# Fitting a helical minibinder to a PglD N-terminal domain-containing protein

How can a small helical protein cover a surface that mixes greasy side chains, positive charges and the exposed backbone of glycine-rich loops? Nonpolar patches call for a matching shape, while polar groups that lose their water need new partners. The target posing this problem is a PglD N-terminal domain-containing protein from a Rhodocyclaceae bacterium, and the binder has 67 residues. All structures and outcomes here are computed, and none is measured.

Target sequence: MIDLFIIGAGGFGREVLDTVVQFNAVTPTYRVRGFIDDTMPAGTVVNGVAVAGDIAHLASLPDTPHALLAIADPVAKRRIVEATRHRVHFETLIHPTCLVSPFAHIGAGAIIQGYSLVAANARVGEHVTINAHSGVGHDAVVGPFCSIMSFCDLAGGSSVGELTFAGSGVKVLPKIRVADASFLCGGAIIMKDVPTSAKMIGNPARPIG

Starting binder: MTDLEKVKALALKYYEVASDGGNEEAEEIMQEIVDILEESDSLTDDEKKEAMDLIAKYMIDLYDHPQ

Predicted structure:
């Protein structure tokens, strides 16, 4: 059994705890030792699991603790990974209900929630979050630290650059390229390439800001 | 209220309503925000960026903060 911390005790962190419970029911692997949260006092109990401390506490533990990075904010994820460097081992967690092609690549630290699809020759980068009921189409690329919320469809051959956030229900059409650090508002239908740091909204999606 | 003040108030309301599970009302609020951002004659490019950064922060906060 691997001792495990969950970074983030908010709503997504509670969903990740559920995924660990469901993963263990199929393949007994993890012993959850606590949440790590910078905003809650140590000792706070969330769904039967105590907050053990903040990021500094986690990074101070001996023997390179194992953690899941249950944070939706892409920039916060990169900051936490950089702040902990090699002092924390970030686990990759794929919900047992996911369909993941044997020809796909999943980067270290990725969290893929239930009923999601990662199709043939798709490439999911490090520390990517794919929330429930989302699809990554054949040959699609999701850059590091992206957060793809629920009910998203990244169609075949599409790409989403690093540090991009896609709100629930976003669709990226085939072969469309979304550049780095973009923000795709929930429900947006991306029909044209998106430049770096753009914020997109609507159907068809257009830049705002 | 200026259009920037209206959008900021609506963004906070969106967050509060969505956090409480009022999904249909939250969608209506987001549509109102979009309408102001698209139709406003008074918002500068810098003000639009400020508004969208705040909206983005609230949308991400729905996933990361306690409910």
């Amino acid at each position: 059994m691997i001792d495990l911390f969950i970074i983030g005790a908010g709503g997504f962190g509670r969903e990740v705890l559920d995924t660990v419970v469901q993963f263990n029911a199929v393949t007994p692997t993890y012993r959850v030792r606590g949440f790590i949260d910078d905003t809650m006092p140590a000792g706070t109990v969330v769904n039967g699991v105590a907050v053990a401390g903040d990021i500094a506490h986690l990074a101070s533990l001996p023997d390179t603790p194992h953690a899941l990075l249950a944070i939706a904010d892409p920039v916060a994820k990169r900051r936490i990974v950089e702040a902990t460097r090699h002092r924390v081992h970030f686990e990759t967690l794929i919900h047992p209900t996911c369909l993941v092609s044997p020809f796909a690549h999943i980067g270290a630290g990725a969290i893929i929630q239930g009923y999601s699809l990662v199709a043939a020759n798709a490439r999911v980068g490090e520390h990517v979050t794919i929330n429930a009921h989302s699809g990554v189409g054949h040959d699609a690329v999701v850059g590091p630290f992206c957060s793809i919320m629920s009910f998203c469809d990244l169609a075949g051959g599409s790409s989403v650059g690093e540090l991009t956030f896609a709100g629930s229900g976003v669709k990226v059409l085939p072969k469309i390229r979304v550049a780095d650090a973009s923000f795709l508002c929930g429900g947006a239908i991306i029909m044209k390439d998106v430049p770096t740091s753009a914020k997109m909204i609507g159907n068809p999606a257009r830049p705002i800001g | 209220m200026t259009d920037l003040e209206k959008v900021k108030a609506l963004a906070l309301k969106y967050y509060e309503v969505a956090s409480d599970g009022g999904n249909e009302e939250a969608e209506e609020i987001m549509q109102e925000i979009v309408d102001i951002l698209e139709e406003s004659d008074s918002l500068t490019d810098d003000e639009k960026k400020e508004a969208m950064d705040l909206i983005a922060k609230y949308m991400i906060d729905l996933y990361d903060h306690p409910q």

Each candidate makes one replacement in the binder and is compared with the parent sequence, meaning the best design so far.

## Helix 3 and the target's loops

Which binds more strongly, the D53M candidate or the parent sequence? The parent sequence is predicted to. Binder D53, in helix 3, forms a salt bridge with target K199, whereas the methionine version has no reliable modelled pose. A neutral side chain cannot pair with the lysine's charge, which probably explains the loss.

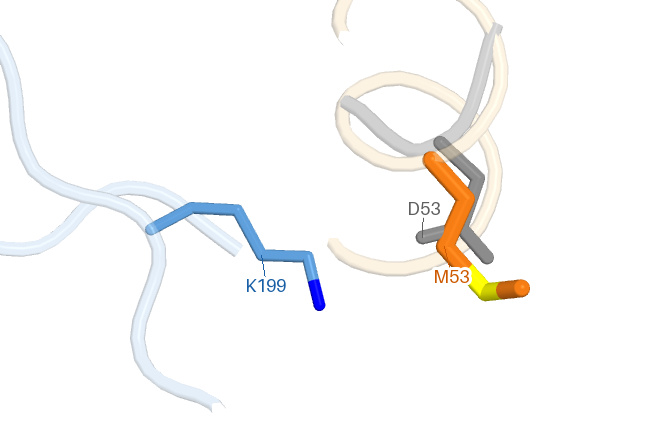
D53M beside target K199, with the old side chain gray, the new one orange and target residues blue. Dashes in these pictures mark polar contacts in a single prediction; the text goes by what most predictions agree on, which may be fewer bonds.

Does I60A make a better or a worse binder? A worse one, by prediction. Binder I60, further along helix 3, rests against target A72, D73, F165 and F183. With alanine, the binder's placement becomes uncertain. A lone methyl group is probably too small to fill the space beside the two aromatic rings.

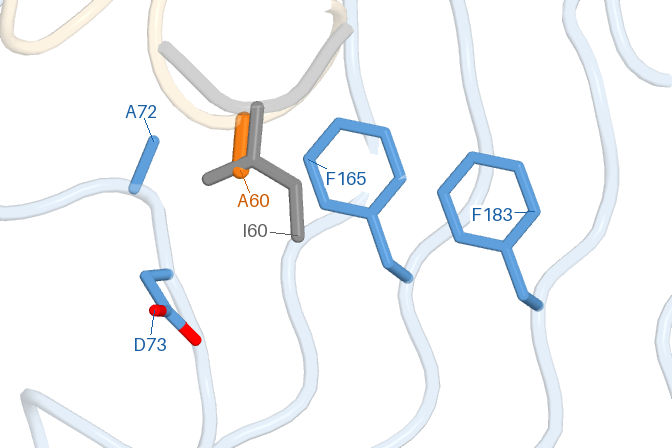
I60A with target A72, D73, F165 and F183.

What does D64F do to binding? Predicted binding is reduced. Binder D64, at the end of helix 3, lies against target I71 and A72 and hydrogen-bonds to the backbone of A72 and D73. Phenylalanine gives no trustworthy pose. A carboxylate is a good acceptor for backbone NH groups, and a hydrocarbon ring presumably cannot stand in for it.

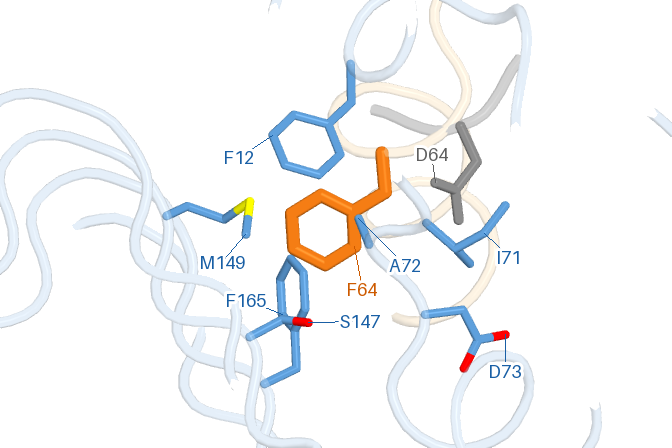
D64F laid onto the earlier design's pose, with target F12, I71, A72, D73, M149 and F165 among the residues drawn.

How does Y63F rank against the parent sequence? Their predicted binding looks equivalent. Binder Y63, in helix 3, packs against target A72, M149 and F165, hydrogen-bonds to S168, and makes a backbone-to-backbone hydrogen bond with F12. Phenylalanine keeps everything except the bond to S168, so the hydroxyl appears dispensable. A tie leaves the parent sequence in place.

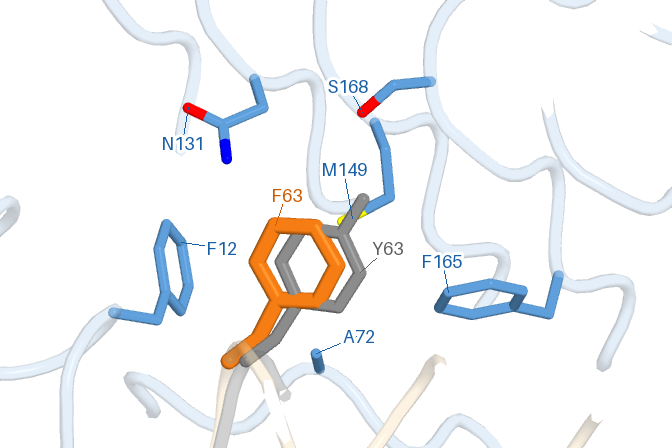
Y63F with target F12, A72, N131, M149, F165 and S168.

## The target's C-terminal stretch and its A72 loop

Is the binder better or worse with V34I? Neither, as it stays comparable in the model. Binder V34, in helix 2, only grazes target I201 and R206, while the longer isoleucine settles against I201. Elsewhere, binder D64 loses its contact with target I71 and its hydrogen bond to the D73 backbone. The local gain and distant losses may cancel.

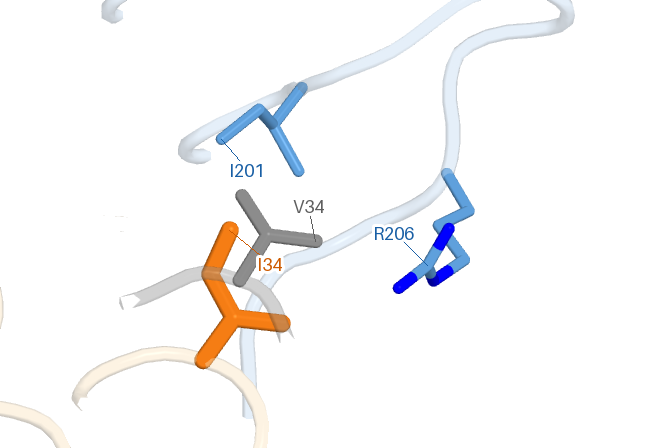
V34I with target I201 and R206.

What is the consequence of D64S? Binding is expected to weaken. Serine replaces the helix 3 aspartate that holds the backbone of target A72 and D73, and no dependable pose emerges. Since serine is small, excess bulk cannot be the whole problem at this position. Its short, neutral hydroxyl probably lacks the reach and charge of a carboxylate.

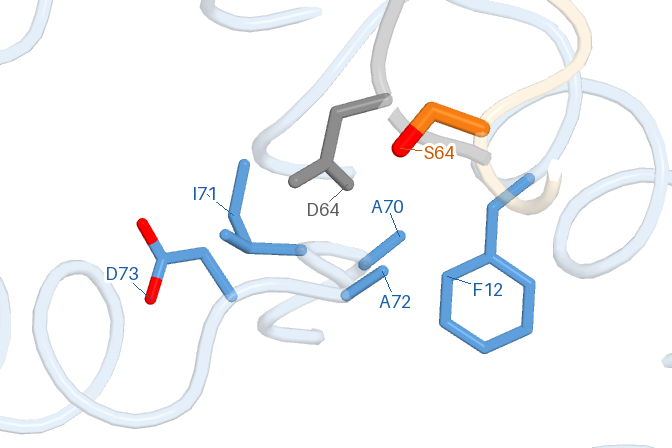
D64S with target F12, A70, I71, A72 and D73.

Which holds the target more tightly, D64Y or the parent sequence? The prediction favors the parent sequence. Tyrosine offers both a ring and a hydroxyl in place of the aspartate's bonds to target A72 and D73, yet it too leaves the pose unresolved. Phenylalanine, serine and tyrosine all lack the carboxylate, suggesting that this group is what the loop needs.

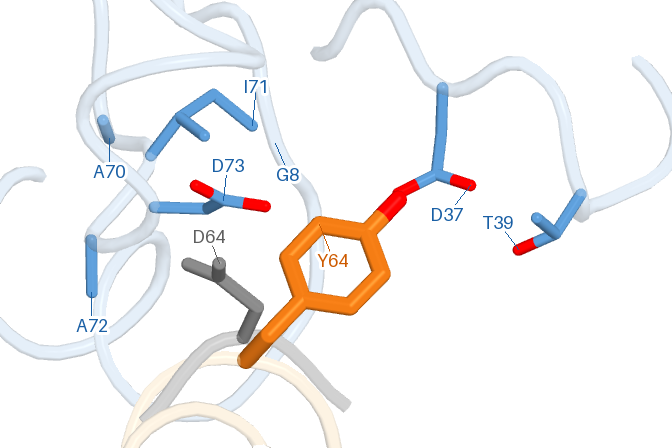
D64Y with nearby target residues, including A70, I71, A72 and D73.

Does K48L improve or impair the binder? Neither, since computed binding stays comparable. Binder K48, early in helix 3, just brushes target G209. Leucine instead leans on target I208, and binder Y63 gains a backbone hydrogen bond to target G11. These added contacts bring no clear advantage, so lysine stays.

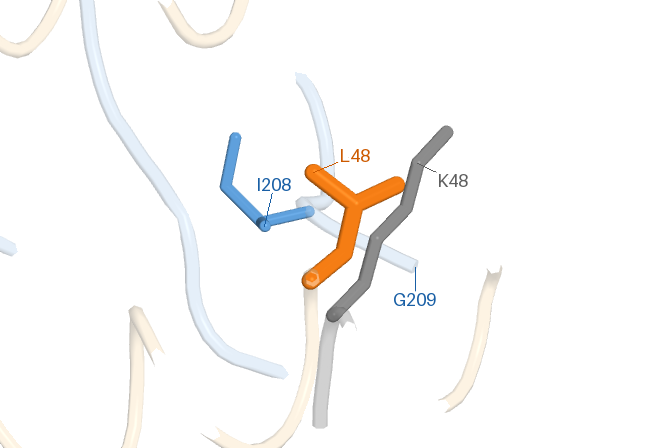
K48L with target I208 and G209.

How does E38N affect binding? Predicted binding is enhanced, and this candidate becomes the parent sequence. Binder E38, in helix 2, forms a salt bridge with target R206, whereas asparagine makes only glancing contact with R206 and I208. Elsewhere, binder K48 now packs against target I208, binder M52 reaches target I201, and binder Y63 bonds to the target's G11 backbone. Binder I60 loses contact with target F183.

An exposed salt bridge can be worth little because water already satisfies both charges, and giving this one up may let the helices settle differently. The contacts do not establish the cause, however, as similar gains accompany K48L without benefit.

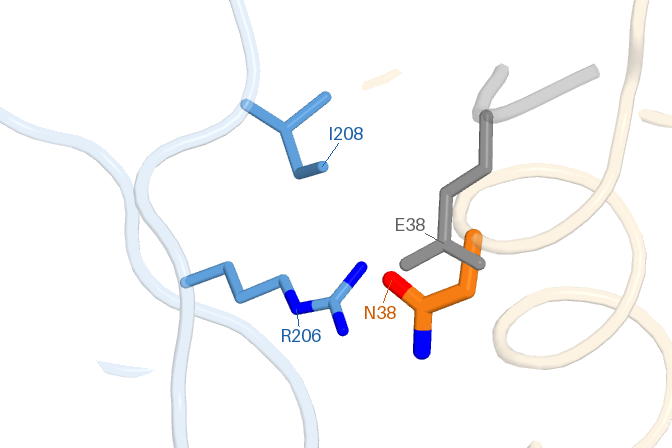
E38N with target R206 and I208.

## Around target C185 and M149

Which is the stronger binder, the M30Y candidate or the parent sequence, now carrying N38? The parent sequence, by a large predicted margin. Binder M30, in helix 2, lies against target C185, and tyrosine leaves the complex without a credible pose. Methionine is slim and flexible, so a plausible reading is that a broad, rigid ring cannot fit the same space.

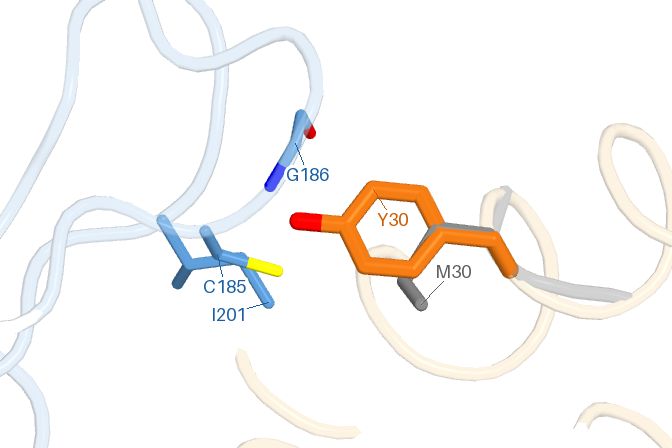
M30Y laid onto the earlier design's pose, with target C185, G186 and I201.

Would Y63W give a better or a worse binder? Neither, for the two are predicted to bind comparably. Tryptophan retains the backbone hydrogen bonds from helix 3 to target G11 and F12, along with the packing against A72 and M149. It trades contact with target F165 for F12 and N131. All three aromatic residues seem to suit this position, perhaps because each supplies a flat surface and preserves the backbone bonding. Tyrosine is retained.

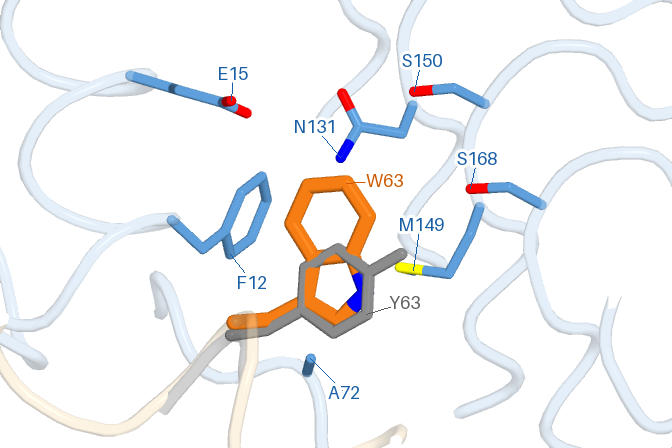
Y63W with surrounding target residues, including F12, A72, N131, M149 and S168.

What follows for binding from M59E? Predicted binding is greatly enhanced, and the replacement joins N38 in the parent sequence. Binder M59, in helix 3, packs against target F183 and C185. Glutamate keeps both contacts, adds F165 and hydrogen-bonds to the backbone of target G186. Binder N38 also gains a hydrogen bond to target R206, and binder I60 recovers its contact with target F183.

A charge may look out of place among these nonpolar residues. However, glutamate's methylene groups can still pack while its carboxylate accepts a bond from a backbone NH, and that combination probably accounts for much of the gain.

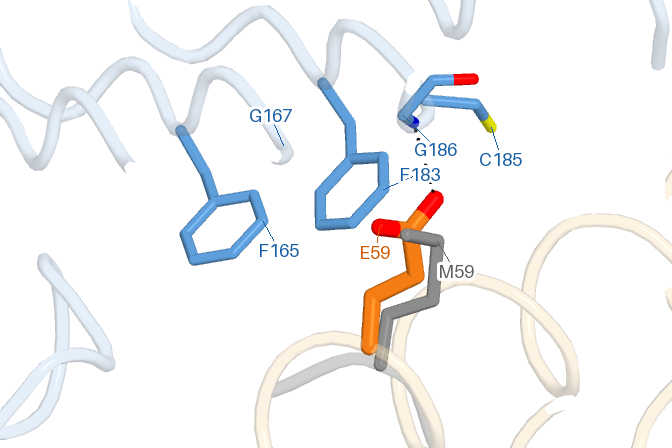
M59E with target F165, G167, F183, C185 and G186.

## Helix 2 and the edges of the interface

How does V34A compare with the parent sequence? The candidate appears stronger in the prediction and becomes the new parent sequence. In helix 2, binder V34 by now touches target I201 and G202, while alanine touches only I201. Its neighbors gain: binder M30 packs against target C185, binder I33 meets target I201, and binder Q31 hydrogen-bonds to the target's N203 backbone. Binder N38 loses its hydrogen bond to target R206, and binder K49 leaves target G209.

The smaller side chain may let helix 2 sit closer to the target. This fits the earlier tie with isoleucine, since both it and valine are branched and could hold the helix away, although that comparison uses a different parent sequence.

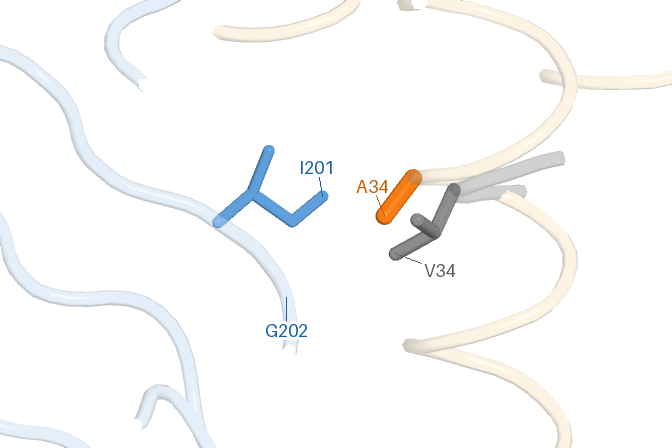
V34A with target I201 and G202.

Is L10V a change for better or worse? Neither, as modelled binding remains comparable. Position 10 lies in binder helix 1, and neither leucine nor valine makes lasting contact with the target. Binder N38 stops packing against target R206, with no evident cost. Leucine stays.

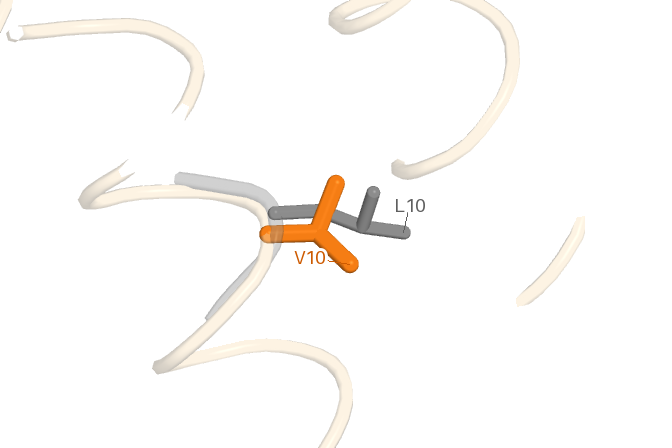
L10V, with no target residue close enough to be drawn.

What effect does E27N have on binding? Predicted binding is essentially unaltered, so glutamate remains. Binder E27, in helix 2, skims target G169 and G187, and asparagine skims S168 and G187. Such marginal contact probably explains why removing the charge matters so little.

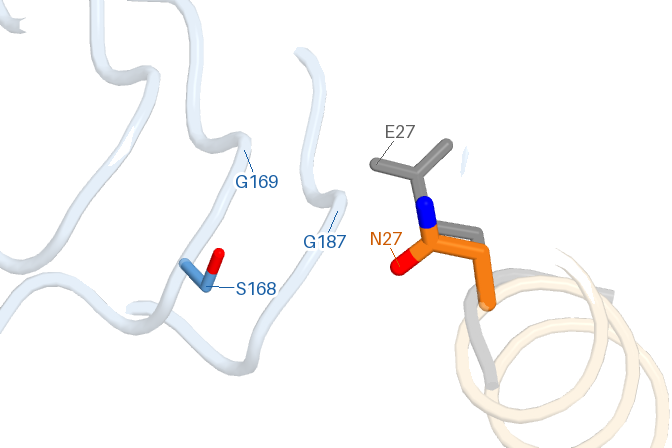
E27N with target S168, G169 and G187.

## What the target wants from a binder

The best design carries E38N, M59E and V34A. It is predicted to bind far better than the starting binder, and its interface is modelled with confidence.

Final binder: MTDLEKVKALALKYYEVASDGGNEEAEEIMQEIADILNESDSLTDDEKKEAMDLIAKYEIDLYDHPQ

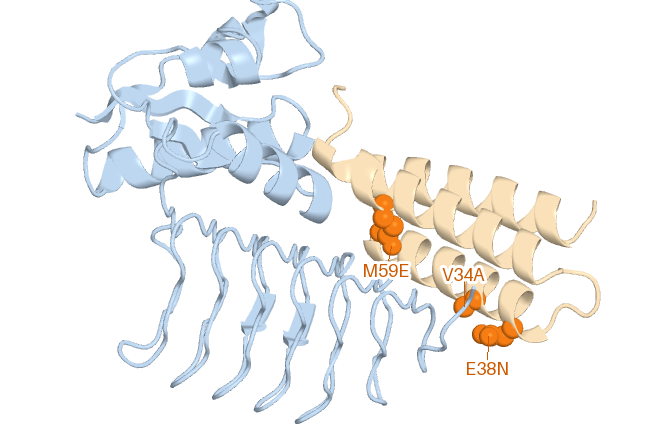
The whole final complex, with the target pale blue, the binder pale orange and side chains that differ from the start shown as orange spheres.

On binder helix 3, the predictions favor three well-placed acids: D53 paired with target K199, E59 bonded to the target's G186 backbone, and D64 bonded to the backbone of target A72 and D73. Between them, binder position 60 favors a substantial nonpolar side chain against target F165 and F183. Position 63 accepts any of the three aromatic residues tried against target A72 and M149.

On binder helix 2, the predictions favor flexible methionine at 30, small alanine at 34, and asparagine over glutamate at 38. Binder I33, L37 and M52 add nonpolar cover over target I201 and I208, though their roles are untested. Binder positions 10, 27 and 48 tolerate the replacements tried.

The predictions argue against removing the carboxylate at 53 or 64, shrinking 60 to alanine, or putting tyrosine at 30. They also favor judging each contact in its setting, since the salt bridge to target K199 appears important while the one to R206 can be given up.